The surface this nanobody covers runs along a helix, through the serine- and leucine-bearing loop that follows it, and across neighbouring strands and loops. It belongs to a flavin reductase like domain-containing protein from Rhodocyclales. The structures here are modelled, so every effect on binding is a prediction, not a measurement.

The target sequence: MTRTTRSPETDNPEPFPFEQAGSTGDAQRDLRVALGRFPTGVAVITALDADGLAIGLTVSSFNSVSLDPPLVVWSLQLSSRHLTTFETTQGYAINILSQAQAEVSNLFASSLDNAFDAVAWAPGLGGVPLLAGCCAWFEVDNFQQLDGGDHRLYLGKVRRFAADPSPAPLVFHDGDYAALR

The starting binder: AVQLQASGGGFVQPGGSLRLSCAASGFTVSKALMGWFRQAPGKEREFVSYIVGSGAFTYYEDSVKGRFTISRDNSKNTVYLQMNSLRAEDTATYYCAAEILDDPDDDNKEFDYWGQGTQVTVSS

The two are predicted to dock like this:
Amino acid sequence: MTRTTRSPETDNPEPFPFEQAGSTGDAQRDLRVALGRFPTGVAVITALDADGLAIGLTVSSFNSVSLDPPLVVWSLQLSSRHLTTFETTQGYAINILSQAQAEVSNLFASSLDNAFDAVAWAPGLGGVPLLAGCCAWFEVDNFQQLDGGDHRLYLGKVRRFAADPSPAPLVFHDGDYAALR
Amino acid sequence: AVQLQASGGGFVQPGGSLRLSCAASGFTVSKALMGWFRQAPGKEREFVSYIVGSGAFTYYEDSVKGRFTISRDNSKNTVYLQMNSLRAEDTATYYCAAEILDDPDDDNKEFDYWGQGTQVTVSS
Repeated sequence: MTRTTRSPETDNPEPFPFEQAGSTGDAQRDLRVALGRFPTGVAVITALDADGLAIGLTVSSFNSVSLDPPLVVWSLQLSSRHLTTFETTQGYAINILSQAQAEVSNLFASSLDNAFDAVAWAPGLGGVPLLAGCCAWFEVDNFQQLDGGDHRLYLGKVRRFAADPSPAPLVFHDGDYAALR
Repeated sequence: AVQLQASGGGFVQPGGSLRLSCAASGFTVSKALMGWFRQAPGKEREFVSYIVGSGAFTYYEDSVKGRFTISRDNSKNTVYLQMNSLRAEDTATYYCAAEILDDPDDDNKEFDYWGQGTQVTVSS
């Protein structure tokens, strides 16, 4: 690492070199842009609703929490049309998308009600859908829920999991899909 | 700024064809759910067709299946609705709309951006 001494410290750059959030609706857009600098994987959360029908939604909020007990986390908007399902469901699945599944991600991120007609899936534990072609699957109990402002955090306790190392994962960064090198 | 410009409407006889175009700016159509909707006088707006992302997934309202085809041209950032075998009940103002898919964690998406309508009139 080369230590380069700059000229005298007469220019003190802004600690935040880009626009900071205001108090308007555009401020939330700016925050999303900043959050998007953090690259994530992409997952589809799948469950059965109260009528036993398949539902799913795309998230980029999935993360690991603990190995013992085996816990994972993701978050759901309080305004989500799926909130009632996740308030009462005993379990759900987390489908880690592969690079080839950008369109599956788009489908489950949209307002469409018929996404499961367009994708290949099979029932897992409790009949919960597992999507074909993923990098990994986690079948989890609805272990704990926590308030997270305009979201609810869901801790899932992993009951069963699988991984397929062959497909490359789907990445989300700067509002766009990307691929690992 | 997001803008949608619908065009291609007109007068046509029953059994005729029209092609509607929706040129988008301010976002990329391949990163959106794009839709065509229509509204006849005195009726509620109804969906006609959707296309998602690169075009792998398309959907049609039952009454237009087999007659209408939604497609896109990413190089022109434009979505099309090819309308064949037109009937009097297809007479409506047709709107294109967009649901931008730039945040996968936003599960409260709806069609937030609407073009100005283009009139389709099917009459002898």

Numbering is sequential along each chain, with no antibody scheme. Each candidate makes one edit to the incumbent, the best binder so far.

True or false: leucine in place of Asp103, a CDR3 residue salt-bridged to target Arg32, would cost some binding? True, predicted binding is lost. The candidate cannot be placed reliably on the target, but removing the charge that pairs with arginine is a plausible cause.

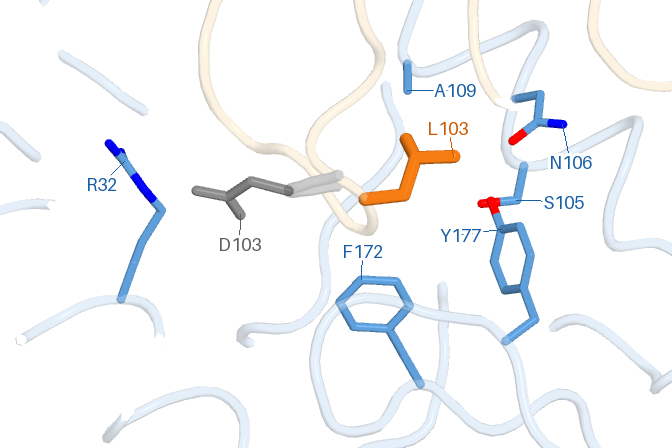
Leucine (orange) in place of Asp103 (gray), with target residues in blue, including Arg32, Phe172 and Tyr177. Throughout, dashed lines are the polar contacts of just the one model drawn; the text counts only contacts that most of the models share.

Could phenylalanine in place of Leu33, which rests against target Ser110 and Leu112 from CDR1, cost the binder some grip? Yes, the predicted grip loosens sharply. No dependable bound arrangement emerges, perhaps because the ring is too bulky for the space leucine fills.

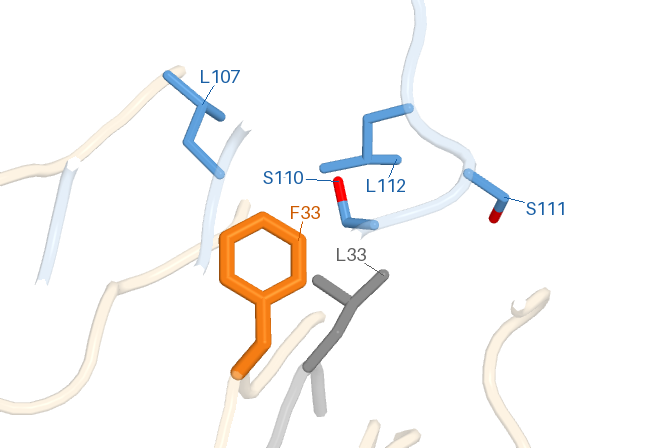
Phenylalanine in place of Leu33, near target Leu107, Ser110, Ser111 and Leu112.

How would valine in place of Ala56, a CDR2 residue that only grazes target Glu103, affect the bound state? The modelled complex is stabilised, and this candidate becomes the incumbent. Valine now presses against Glu103, as does binder Ser54. The larger side chain probably covers more of the glutamate's nonpolar stem.

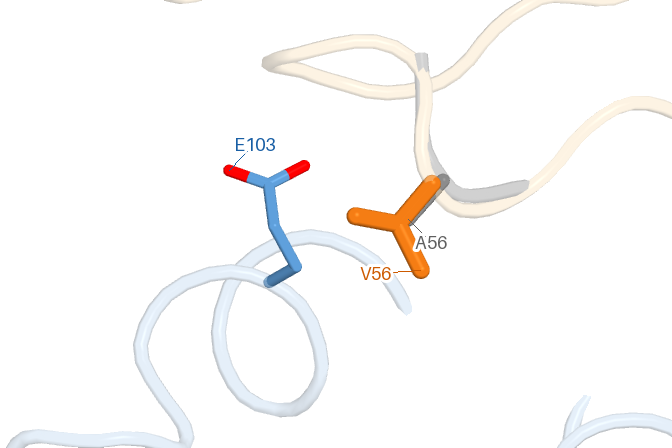
Valine in place of Ala56, beside target Glu103.

True or false: leucine in place of Ser54, which touches target Glu103 and hydrogen-bonds to it through both backbone and side chain, would weaken binding? False; predicted binding improves, and the edit is kept. Leucine retains the backbone bond and the packing, while binder Gly55 gains a backbone bond to Glu103. A better-seated CDR2 seems to outweigh the lost hydroxyl.

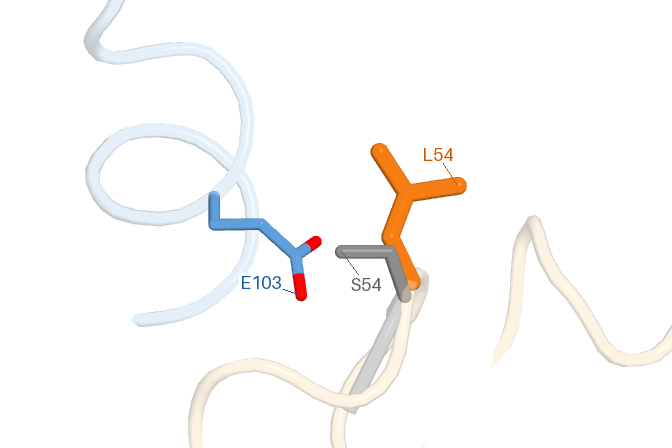
Leucine in place of Ser54, beside target Glu103.

Could alanine in place of Phe57, whose CDR2 ring contacts target Glu103, Val104, Leu107, Ala118 and Val119, loosen the grip? Yes, the computed grip is far weaker. Alanine only brushes Leu107, and binder Gly55 and Val56 lose their backbone bonds to Glu103. The ring likely both fills this mostly hydrophobic patch and steadies its own loop.

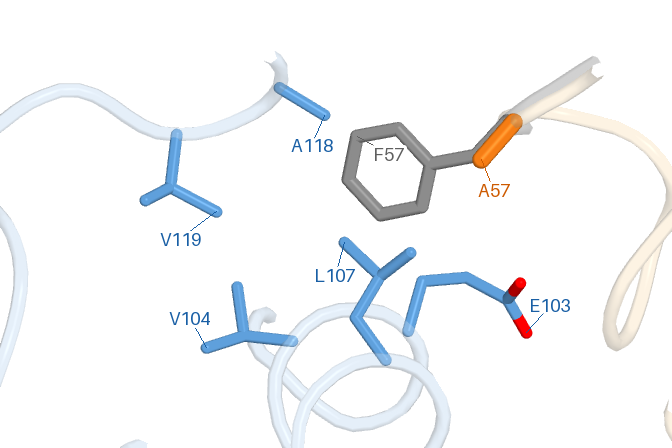
Alanine in place of Phe57, among target Glu103, Val104, Leu107, Ala118 and Val119.

What does asparagine in place of Asp102, a CDR3 residue skimming target Phe172 and Gly175, do to the bound state? Its predicted stability is about the same, so the incumbent stays. Asparagine makes the same faint contacts, suggesting that this charge matters little.

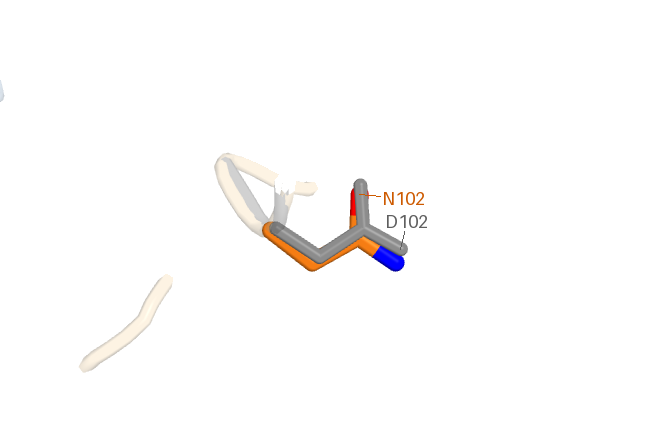
Asparagine in place of Asp102, with no target residue close enough to draw.

True or false: asparagine in place of Gly53, in light contact with target Glu103 and Asn106, would cost binding? True, and the predicted loss is large. Asparagine finds no lasting partner, and two hydrogen bonds disappear: binder Val56 to target Glu103, and binder Lys109 to target Ala109. CDR2 may need glycine's small size or backbone freedom here.

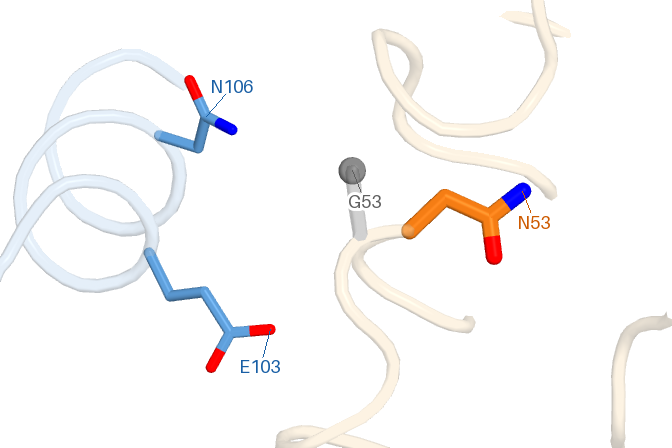
Asparagine in place of Gly53, near target Glu103 and Asn106.

Could asparagine in place of Asp105, which lies against target Val59 and Ser60 and hydrogen-bonds to the latter, cost some grip? No, the modelled grip stays much as before, and the edit is not kept. Asparagine loses the packing but keeps the Ser60 bonds and adds one to the backbone of target Ser61. Hydrogen bonding appears more important than charge at this CDR3 position.

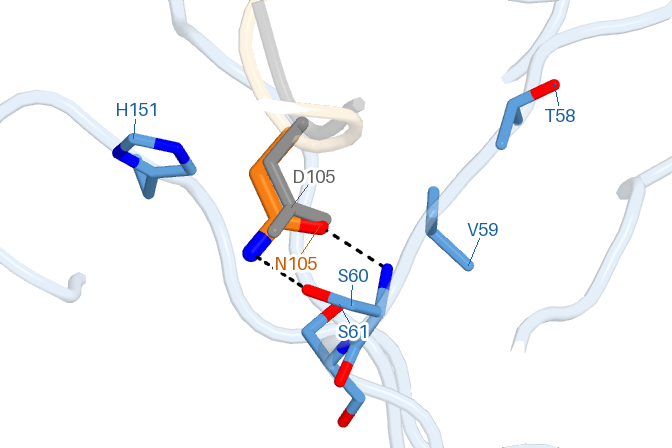
Asparagine in place of Asp105, with target residues including Val59, Ser60 and Ser61.

How does the current incumbent respond to phenylalanine in place of Leu33, which now leans only on target Leu112? The predicted bound state is strongly destabilised. Again there is no trustworthy placement, so the CDR2 edits apparently do nothing to make room for a ring.

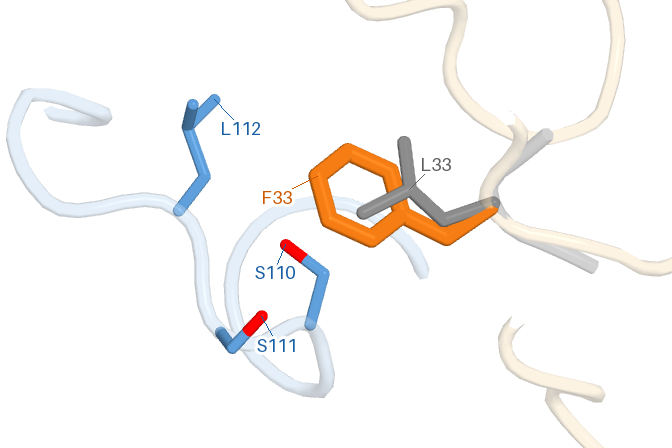
Phenylalanine in place of Leu33, near target Ser110, Ser111 and Leu112.

True or false: isoleucine in place of Leu101, a CDR3 residue nestled against target Asn106 and Ser110, would reduce binding? True, computed binding falls. Isoleucine keeps only the Asn106 contact, and binder Lys109 loses its bond to target Ala109. Branching closer to the backbone probably fits this spot less well.

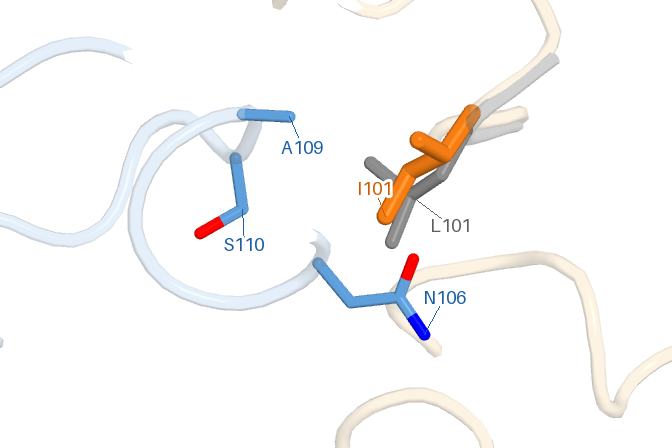
Isoleucine in place of Leu101, beside target Asn106, Ala109 and Ser110.

Could serine in place of Tyr59, which meets target Leu112 and Asn114 from CDR2, weaken the grip? No, the predicted grip is about the same, and the incumbent stands. Serine makes no steady contact, while binder Tyr50 gains a hydrogen bond to Asn114. Either Tyr59 contributes little or the new bond compensates.

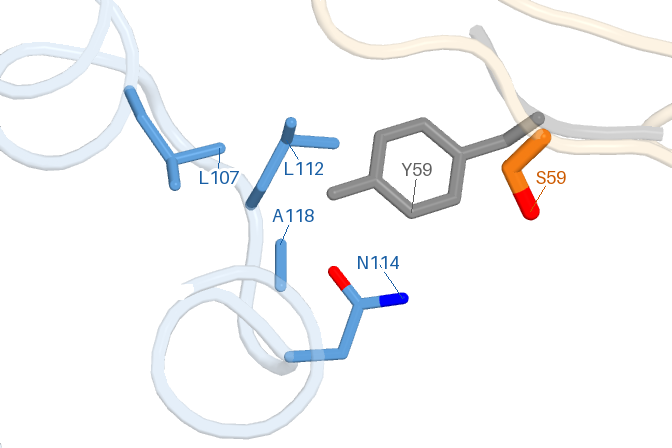
Serine in place of Tyr59, near target Leu107, Leu112, Asn114 and Ala118.

How would you characterise the impact of arginine in place of Leu101, the side chain against target Asn106 and Ser110? The modelled bound state is greatly destabilised. Arginine hydrogen-bonds to target Asn106 and Tyr177 and touches Ala109, but leaves Ser110, while binder Asp107 loses contacts with target Gln77 and Ser80. The long, charged side chain seems to disturb CDR3 more than its new bonds repay.

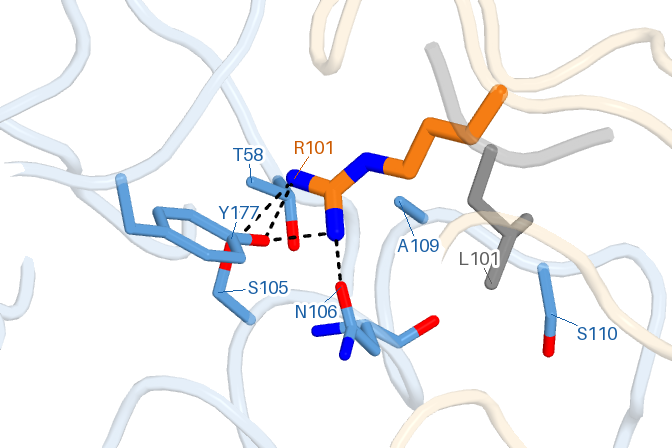
Arginine in place of Leu101, with target residues including Asn106, Ala109, Ser110 and Tyr177.

True or false: arginine in place of Tyr59, the neighbour of target Leu112 and Asn114, would cost binding? False; predicted binding is roughly retained, though the incumbent stays. Arginine keeps only the Asn114 contact, and binder Val52 gains one with target Glu103. As with serine, the tyrosine looks replaceable.

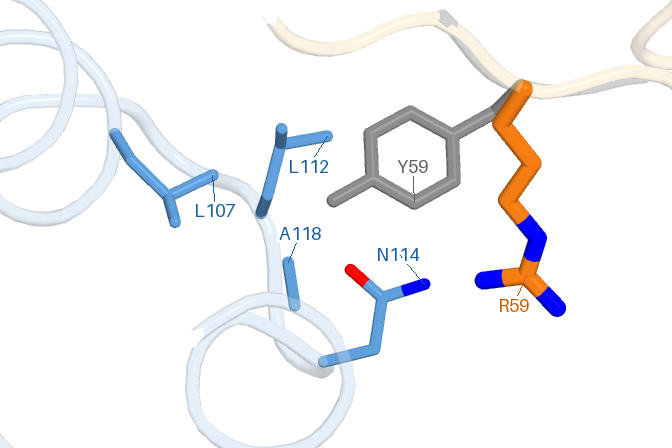
Arginine in place of Tyr59, near target Leu107, Leu112, Asn114 and Ala118.

Could leucine in place of Glu99, which touches target Ser110 and Ser111 and hydrogen-bonds to the latter's backbone and side chain, cost some grip? Yes, the expected grip loosens greatly. Leucine touches only Ser110, and the binder shifts, its Leu33 trading target Leu112 for Leu107. The lost bonds from CDR3 probably help hold the binder in register.

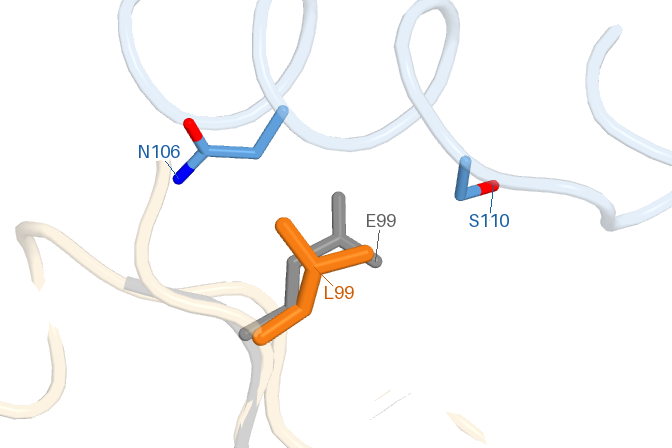
Leucine in place of Glu99, near target Asn106 and Ser110, with the old binder laid onto the new pose.

What is the impact of alanine in place of Lys109, a CDR3 residue hydrogen-bonded to the backbone of target Ala109? Computed stability is essentially unaltered, and the edit is dropped. The new alanine just grazes target Ser111. Binder Asp107 and Asn108 give up contacts, while binder Asp103 and Asp106 gain salt bridges to target Arg32, so the changes may cancel.

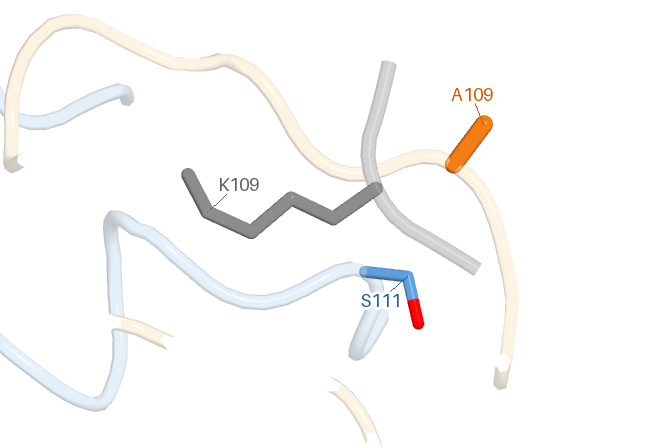
Alanine in place of Lys109, near target Ser111, with the old binder laid onto the new pose.

True or false: lysine in place of Gly55, whose backbone hydrogen-bonds to target Glu103, would weaken binding? True, predicted binding drops steeply. Lysine keeps that bond and lies against Glu103 without forming a salt bridge, while binder Val56 loses its packing there. The contacts hardly explain so large a loss; the loop's shape may depend on glycine.

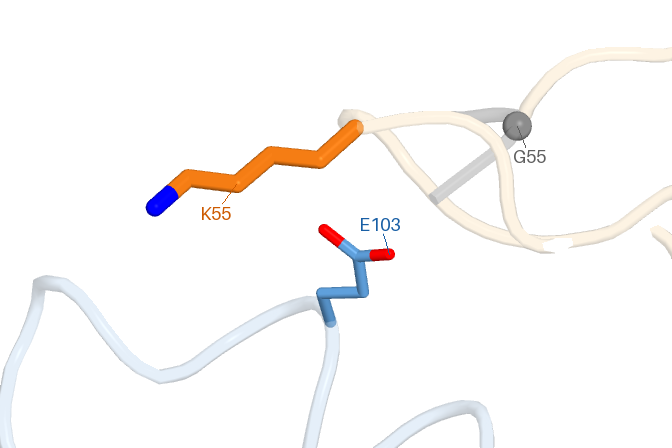
Lysine in place of Gly55, beside target Glu103, with the old binder laid onto the new pose.

Could phenylalanine in place of Tyr59, still against target Leu112 and Asn114, cost some grip? No, the predicted grip tightens, and this candidate becomes the incumbent. The ring keeps both contacts and adds target Leu107 and Ala118, and binder Asp103 regains its salt bridge to target Arg32. Without the hydroxyl, the ring probably settles further into a hydrophobic patch that serine and arginine cannot exploit.

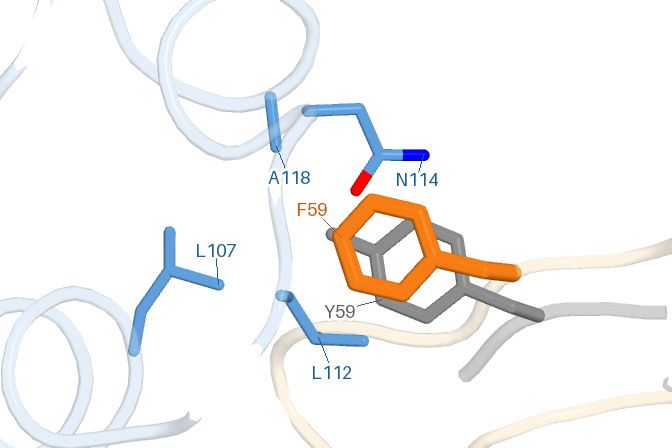
Phenylalanine in place of Tyr59, near target Leu107, Leu112, Asn114 and Ala118.

How would glycine in place of Glu99, the hydrogen-bonding partner of target Ser111, affect the bound state? The modelled complex is severely destabilised. Glycine holds no steady contact, and binder Leu33 and Leu101 both lose target Ser110, despite new contacts further along CDR3. Together with the leucine result, this suggests that glutamate's polar tip is what counts.

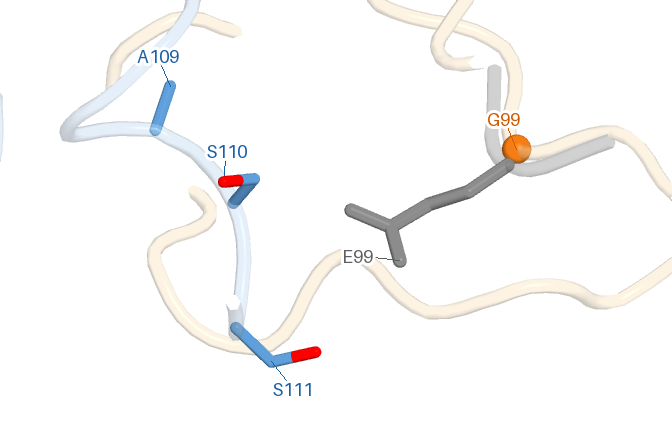
Glycine in place of Glu99, near target Ala109, Ser110 and Ser111.

The best design carries leucine in place of Ser54, valine in place of Ala56 and phenylalanine in place of Tyr59. Its interface is modelled with confidence, and it is predicted to bind far better than the start.

Its sequence: AVQLQASGGGFVQPGGSLRLSCAASGFTVSKALMGWFRQAPGKEREFVSYIVGLGVFTFYEDSVKGRFTISRDNSKNTVYLQMNSLRAEDTATYYCAAEILDDPDDDNKEFDYWGQGTQVTVSS

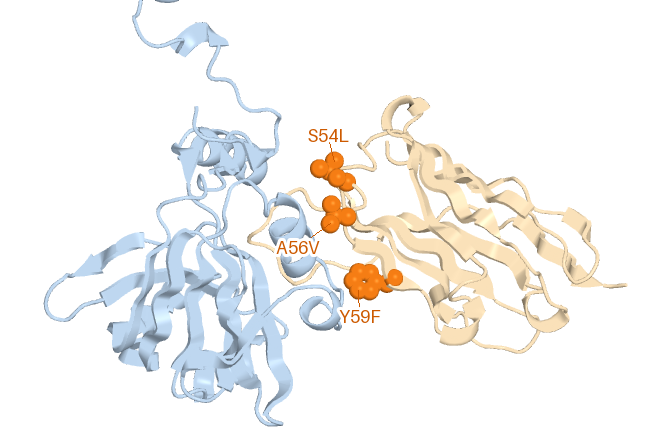
The final complex, with the target pale blue, the binder pale orange and binder Leu54, Val56 and Phe59 as orange spheres.

So what does this target want? The predictions favor a more hydrophobic CDR2: binder Leu54 and Val56 against target Glu103, with the loop's backbone supplying the hydrogen bonds, and binder Phe57 and Phe59 over the patch around target Leu107 and Ala118. In CDR3 they favor glutamate at 99 for target Ser111, aspartate at 103 facing target Arg32, and leucine at 101 against target Asn106 and Ser110. Binder position 105 accepts either aspartate or asparagine to bond with target Ser60, and the binder's charges at 102 and 109 look optional.

On the binder, the predictions argue against replacing Gly53 or Gly55, stripping the ring from position 57, putting a ring at 33, removing the acid at 99 or 103, or exchanging Leu101 for a differently branched or long, charged side chain.